# Nanobody substitutions against a helix-turn-helix domain from Myroides odoratus

The target is a helix-turn-helix domain from Myroides odoratus.

Target sequence: MGYHTPTGKYVCIFLTLLKICNYKIIEIMSLKEEIAQKLKARRIELGLTMEELAILVWGDPAKRAQISNYENGKRAFSLDTLELFLEALQMNLILQNK

Starting nanobody (VHH), numbered sequentially rather than by an antibody scheme: QVQLQESGGGLVQAGGSLRLSCAASGQTSNIEGIGWFRQAPGKEREFVALINLDSGTTYYADSVQGRFTISRDNAETTVYLQMNSLKPEDTAVYYCAALVRGSKYSRHRKLYWGQGTQVTVSS

Folding the sequences together gives this model.
């Protein structure tokens, strides 16, 4: 038995005595996908609809579809756009040395 | 800070009309736009209409386009929502919302909410 990640993939470890293997390949999320997932979760936590977030980011509720594209990982953030999202969602970006 | 006072809600028969008002007070010079949202029981809050106070641009949800009109007075501190051809599915609590622009020192916009006014459309 492996462990679950947000992507639902596992590393399988074979046990010779039990002969049971459920495997998934652990898929490392891209930075874009990781950011999109965290921003969506925060929007839901704050109780904001996609229109409300579009209004906060751009002042334009018609840009709801752009919120969806960012949250689903279909559109990459520019740094300027990411900053607007972070401000609207009351989040900080922290860079840590490894 | 911004305070919002809604008025004009009530009970109306289908096909009828109501006019909602939203009076803003406090730091109103920072308001970029004023708009309306609505929420029926058990449903997600829904965008209805917004007017940008700098440009005069208006925005409407598809469900109200052509039936609702958002406007402002000359002093730009009161915004109206004229609701015509009302349907039972328009029944909801209507919330006024003010979009307050960011500053040099806090660049994100904020939404301020009124307490809501009930609109009930009987069939």

All structures and binding changes described here are computational predictions, not experimental observations.

## CDR3 residues 107 to 110

The first mutant carries R109S. In the starting design, which serves as the baseline, this CDR3 arginine lies against target L56, W58 and G59 and hydrogen-bonds to the backbone of target V57. The predicted outcome is a large loss of affinity, and the baseline is kept. The mutant cannot be placed reliably on the target. Serine is probably too short to supply the same packing and backbone bond.

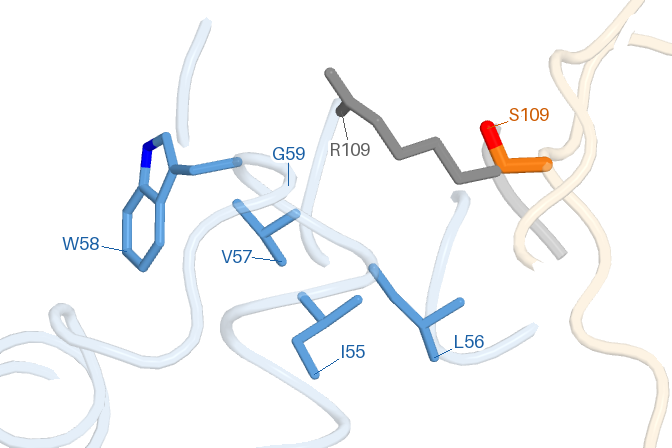
R109S, overlaid on the earlier design's pose near target I55 to G59, with the old side chain gray, the new one orange and target residues blue. Throughout, dashed lines are the polar contacts of just the one model drawn; the text goes by what most predictions agree on, which may be fewer bonds.

R107K alters a CDR3 residue that forms a salt bridge with target E83. With this substitution, the modelled complex seems about as tightly bound, and R107 stays. Lysine makes the same salt bridge, suggesting that either long, positively charged side chain can serve here.

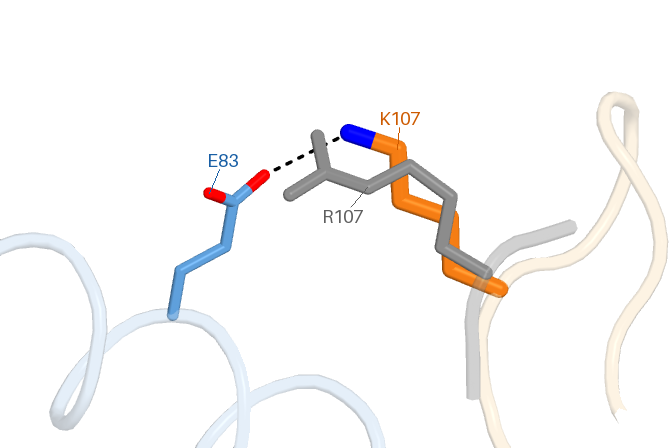
R107K beside target E83.

K110V replaces a CDR3 lysine that only grazes target L56. For predicted binding, the substitution is inconsequential, and it is not adopted. Valine grazes L56 too, so the position appears to lie at the margin of the interface.

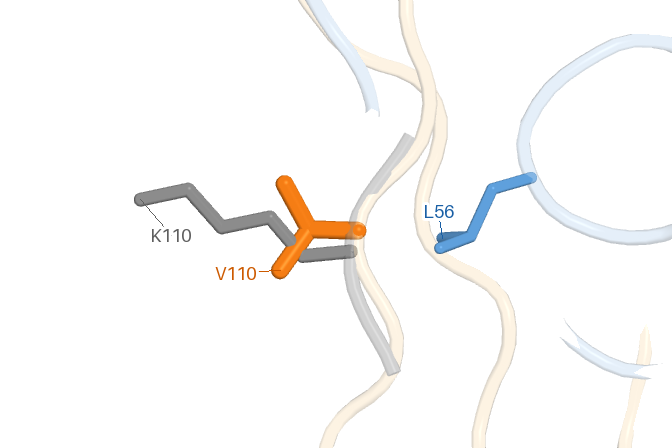
K110V beside target L56.

The next mutant combines R109L and K110F, replacing both the arginine that engages target L56 to G59 and its marginal neighbor. Its computed binding shows a large loss relative to the baseline, and the pair is discarded. No dependable pose emerges. Leucine's side chain cannot hydrogen-bond to target V57, which is a plausible cause, although the effect of F110 cannot be separated out.

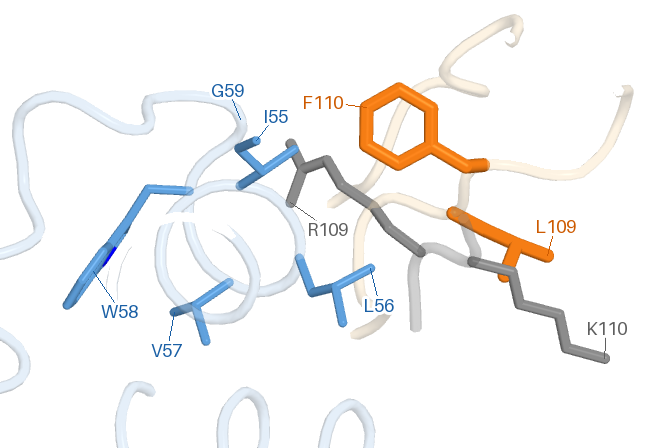
R109L and K110F with target I55 to G59.

## CDR2 and the base of CDR3

Y59H changes a CDR2 tyrosine that rests on target D60 and P61. The prediction is essentially no change in affinity, so Y59 remains. Histidine keeps the contact with P61 but not with D60, which suggests that touching D60 contributes little.

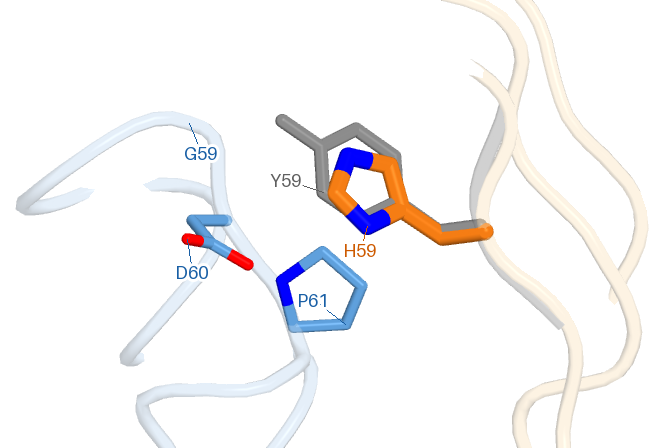
Y59H with target G59, D60 and P61.

L50D and Y59N together replace CDR2 residues that meet target P61, the tyrosine also touching D60. With both in place, the modelled complex seems far more loosely bound, and neither is retained. The model finds no convincing placement for this mutant. Small polar side chains are probably a poor cover for the nonpolar proline ring, and D50 adds negative charge near an acidic surface, but the loss cannot be assigned to either substitution alone.

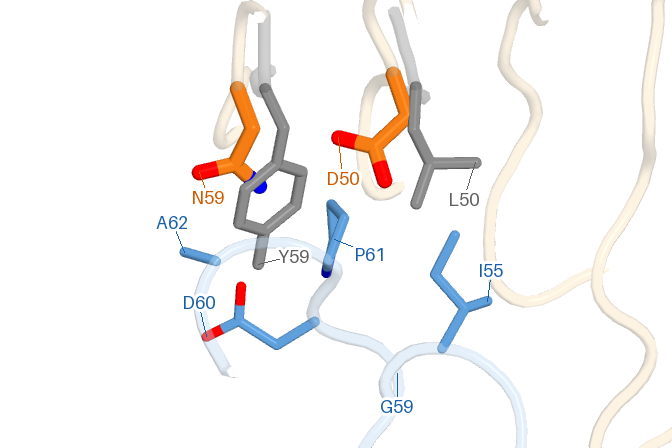
L50D and Y59N with target I55 and G59 to A62.

L99M lies at the start of CDR3, where the leucine contacts target I55. Its effect on predicted binding is negligible, and the baseline stands. Methionine touches target I55 and G59. Nearby, the binder gains contacts with target L56, E87 and A88, while binder F47 leaves I55 and binder R109 loses its bond to V57. These shifts may roughly cancel.

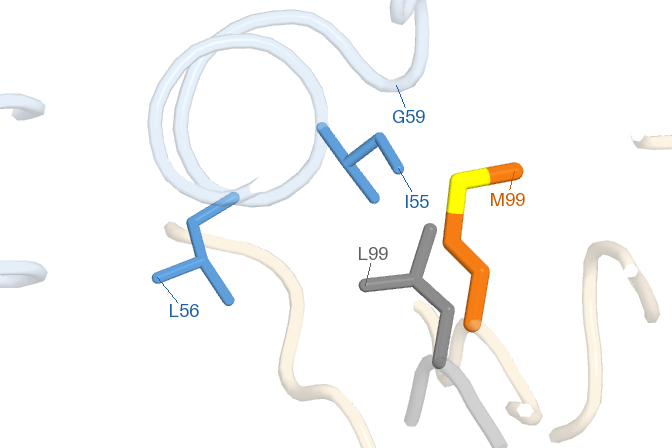
L99M with target I55, L56 and G59.

L50F and Y59D are introduced together, again in place of the leucine on target P61 and the tyrosine on target D60 and P61. Computed binding shows a gain over the baseline, and this double mutant becomes the new baseline. F50 spans target I55 and P61, while binder F47 gives up its own contact with I55. D59 still touches P61 but sits near the like-charged target D60. Broader nonpolar coverage by the phenyl ring is a reasonable explanation, though neither substitution is tested alone and the gain belongs to the pair.

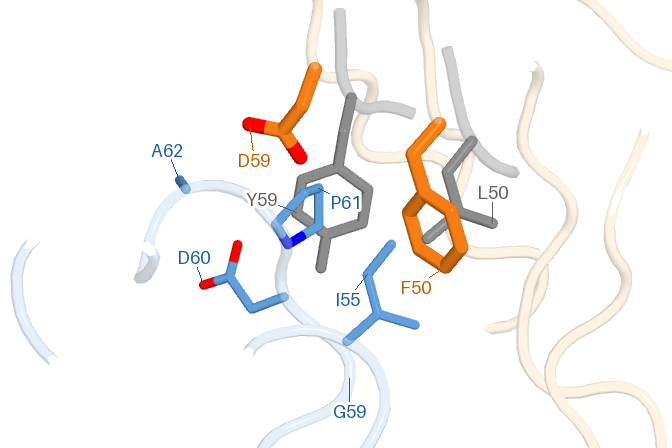
L50F and Y59D with target I55 and G59 to A62.

## The target surface from I55 to P61

R109M replaces the arginine that packs against target L56, W58 and G59 and bonds to the V57 backbone. The predicted outcome is a loss of affinity, so R109 is kept. Methionine merely brushes L56, and an added contact between binder L111 and target E52 does not make up the difference. A long, flexible side chain seems insufficient without arginine's charged, hydrogen-bonding tip.

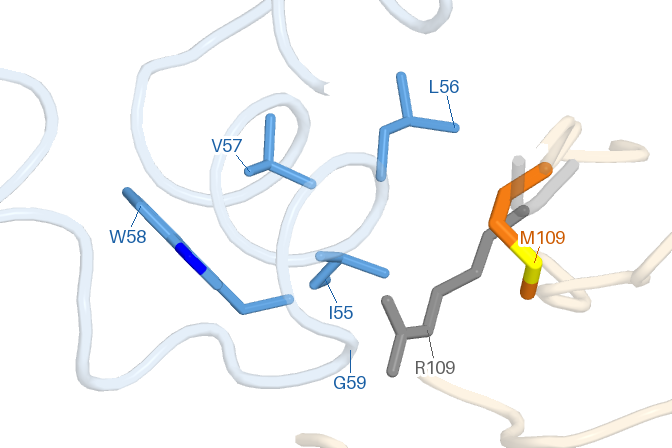
R109M with target I55 to G59.

R109N puts a short amide in place of the same arginine. The modelled complex seems more loosely bound, and the substitution is dropped. Asparagine does hydrogen-bond to the target backbone, at L56 instead of V57, but the packing along L56, W58 and G59 is gone. A backbone bond alone apparently cannot stand in for arginine.

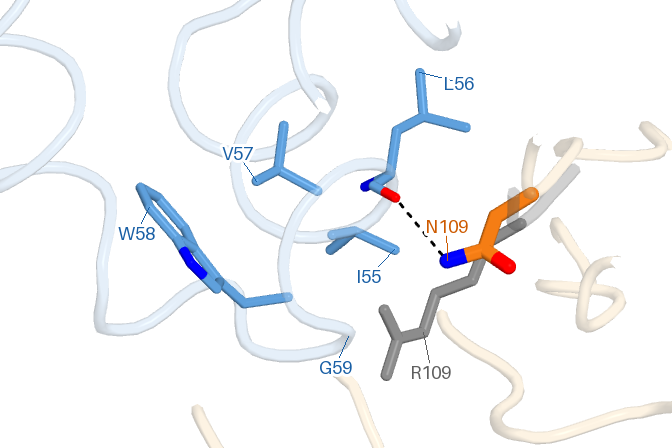
R109N with target I55 to G59.

F50K exchanges the CDR2 ring that covers target I55 and P61 for a lysine. For predicted binding, this is severely harmful, and F50 stays. K50 touches P61 and hydrogen-bonds to the backbone of target G59, but no longer reaches I55. Binder D59 also comes away from P61, amid other rearrangements. The likely lesson is that this patch prefers nonpolar cover, even when a charged side chain finds a hydrogen bond.

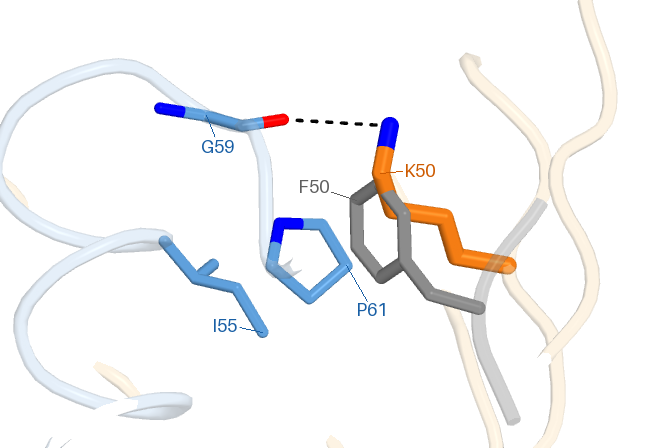
F50K with target I55, G59 and P61.

## CDR3 and the neighboring CDR2 loop

H108F changes a CDR3 histidine that, in the current baseline, lies against target E87. Computed binding improves on the baseline, and F108 is carried forward. The phenyl ring extends along the target helix over E83, L84 and E87. It probably benefits from covering L84 and the aliphatic parts of the glutamates. Elsewhere, binder L111 picks up target E52, and binder D59 moves away from target D60 and touches A62, which may also help.

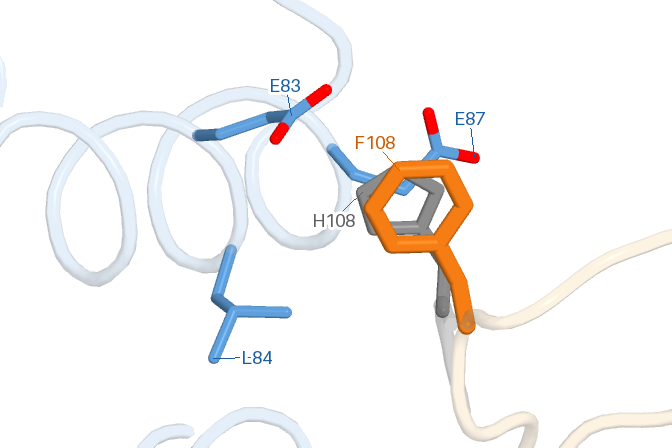
H108F with target E83, L84 and E87.

R109W places a large aromatic residue where arginine contacts target L56, W58 and G59 and bonds to V57. The prediction is a large loss of affinity, and the baseline is unchanged. Tryptophan touches the same packing partners but makes no bond to the V57 backbone. Taken with the other replacements, this suggests that the site needs reach and a hydrogen-bonding tip together, perhaps with positive charge as well.

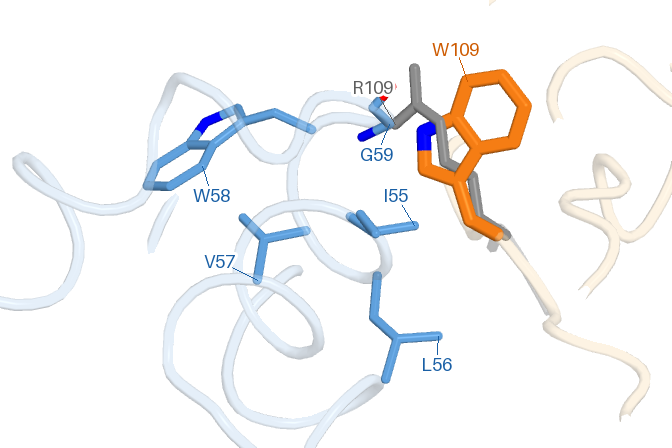
R109W with target I55 to G59.

L99F enlarges a CDR3 leucine that now touches target I55 and G59. The modelled complex seems about as tightly bound, and the substitution is not kept. F99 meets target E52, I55 and L56, but binder F37 loses I55 and binder L111 loses E52 and L56. Binder R45 and R109 gain bonds to the target backbone at G47 and L56, respectively. The ring appears mostly to take over surface that its neighbors already covered.

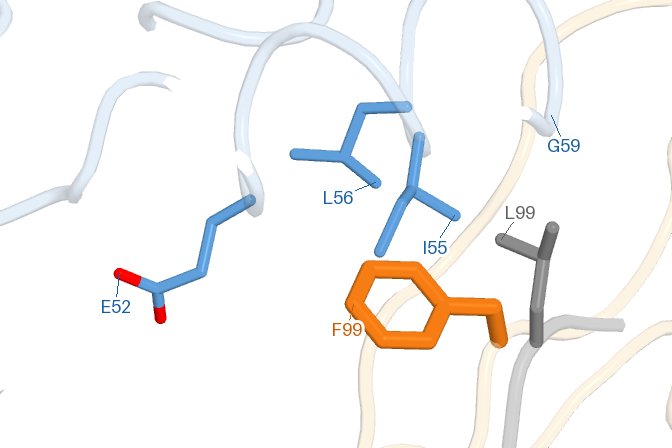
L99F with target E52, I55, L56 and G59.

N52A shortens a CDR2 asparagine that has only a glancing contact with target G59. This makes no real difference to predicted binding, so binder N52 remains. Alanine has no persistent contact with the target, while binder R107 adds one with target L84. The asparagine is probably peripheral.

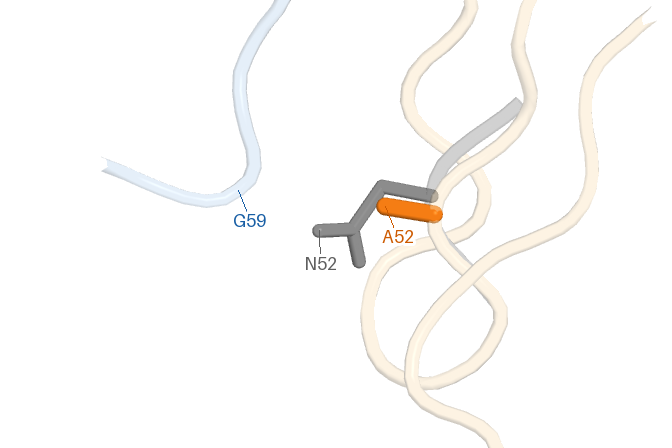
N52A near target G59.

L99S puts a small polar residue in place of the leucine on target I55 and G59. Computed binding shows a gain over the baseline, and S99 is adopted. Serine scarcely reaches I55, and framework R45 gains a hydrogen bond to the backbone of target G47. The contacts do not explain the result well, since that bond also appears with L99F without a gain. One possibility is that a smaller side chain lets its neighbors settle more comfortably.

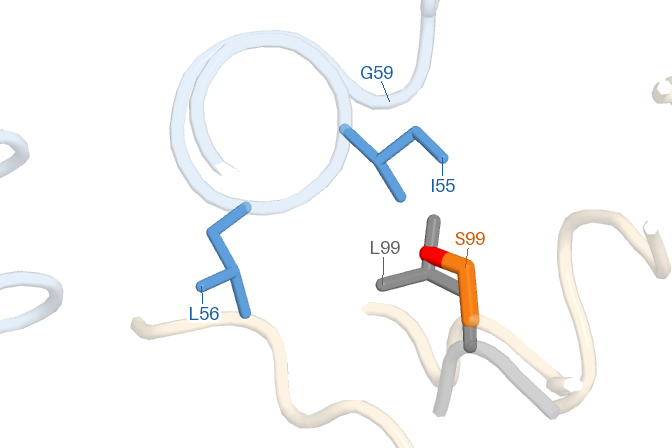
L99S with target I55, L56 and G59.

L111I alters a CDR3 leucine that sits against target E52, I55 and L56. Predicted affinity is essentially unchanged, and L111 is retained. Isoleucine meets the same residues, and binder D59 adds a bond to the backbone of target A62. The site seems to accept either branching pattern in a hydrophobic side chain of this size.

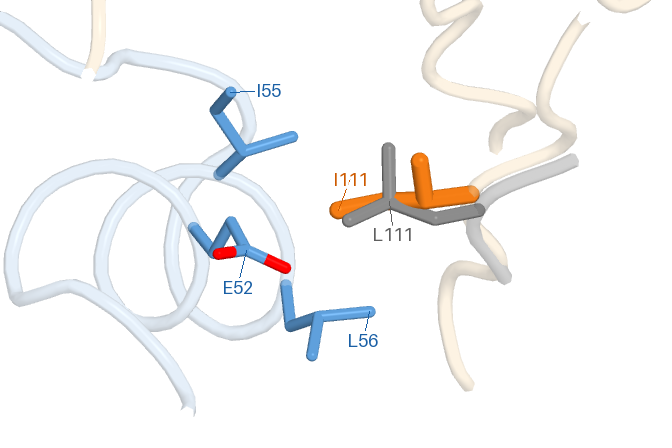
L111I with target E52, I55 and L56.

L111S replaces that same leucine on target E52, I55 and L56 with serine. The modelled complex seems much more loosely bound, and the mutant is set aside. Its position on the target becomes uncertain. Serine presumably leaves the nonpolar I55 and L56 poorly covered, so a substitution that is favored at binder position 99 does not transfer to 111.

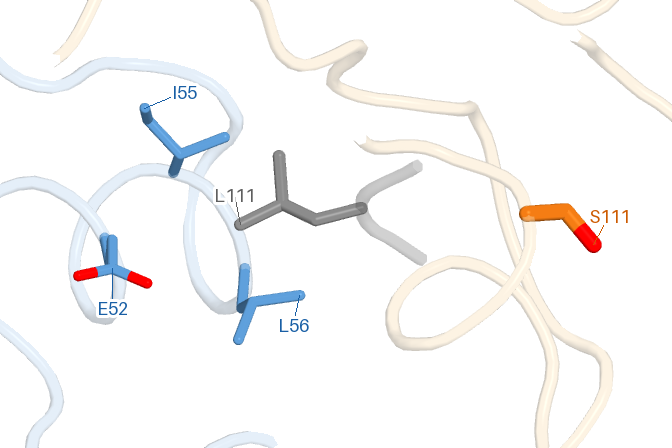
L111S, overlaid on the earlier design's pose, with target E52, I55 and L56.

F108V reduces the CDR3 ring that lies across target E83, L84 and E87. For predicted binding, the substitution is neutral, and F108 stays. Valine touches target L84, E87 and A88, while binder S106 bonds to E87, binder R107 reaches L84 and binder D59 bonds to the backbone of target A62. Both valine and phenylalanine contact L84, so nonpolar coverage there may matter more than aromaticity.

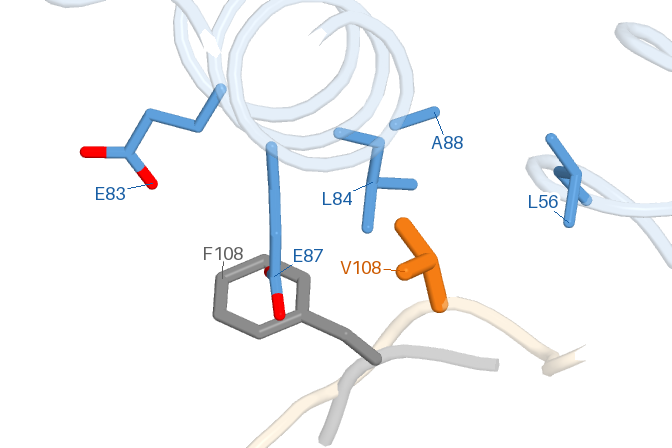
F108V with target L56, E83, L84, E87 and A88.

## The resulting complex

The best design carries L50F, Y59D, L99S and H108F. It is predicted to bind far better than the starting nanobody, and its interface is modelled with confidence.

Final sequence: QVQLQESGGGLVQAGGSLRLSCAASGQTSNIEGIGWFRQAPGKEREFVAFINLDSGTTDYADSVQGRFTISRDNAETTVYLQMNSLKPEDTAVYYCAASVRGSKYSRFRKLYWGQGTQVTVSS

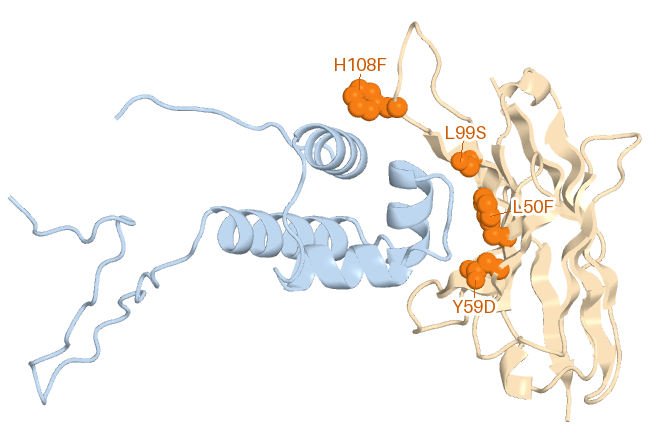
The whole final complex, with the target pale blue, the binder pale orange and side chains that differ from the start shown as orange spheres.

## What the target wants from a binder

The predictions favor nonpolar coverage of target I55, L56 and P61. Leucine or isoleucine at binder position 111 covers I55 and L56, and phenylalanine at 50 bridges I55 and P61. F50 is favored in combination with D59, which in the final model touches target P61 and A62 and forms a salt bridge with R64. Along the target helix around L84, the preference is for a hydrophobic residue at binder position 108, either phenylalanine or valine, beside an arginine or lysine at 107 that pairs with target E83.

At binder position 109 the predictions favor only arginine among the residues tried. It lies along target L56, W58 and G59 while bonding to the V57 backbone. The framework completes the interface, although it is not varied here: binder F37, F47 and W113 together contact target E51, E52, I55 and P61, and binder R45 pairs with target E52 and bonds to the G47 backbone.

Binder positions 52 and 110 appear peripheral, and at 99 a small serine is favored while added bulk brings no predicted benefit. The changes to avoid, on these predictions, are replacing R109, putting a charged residue at 50 and trading the hydrophobic side chain at 111 for a small polar one.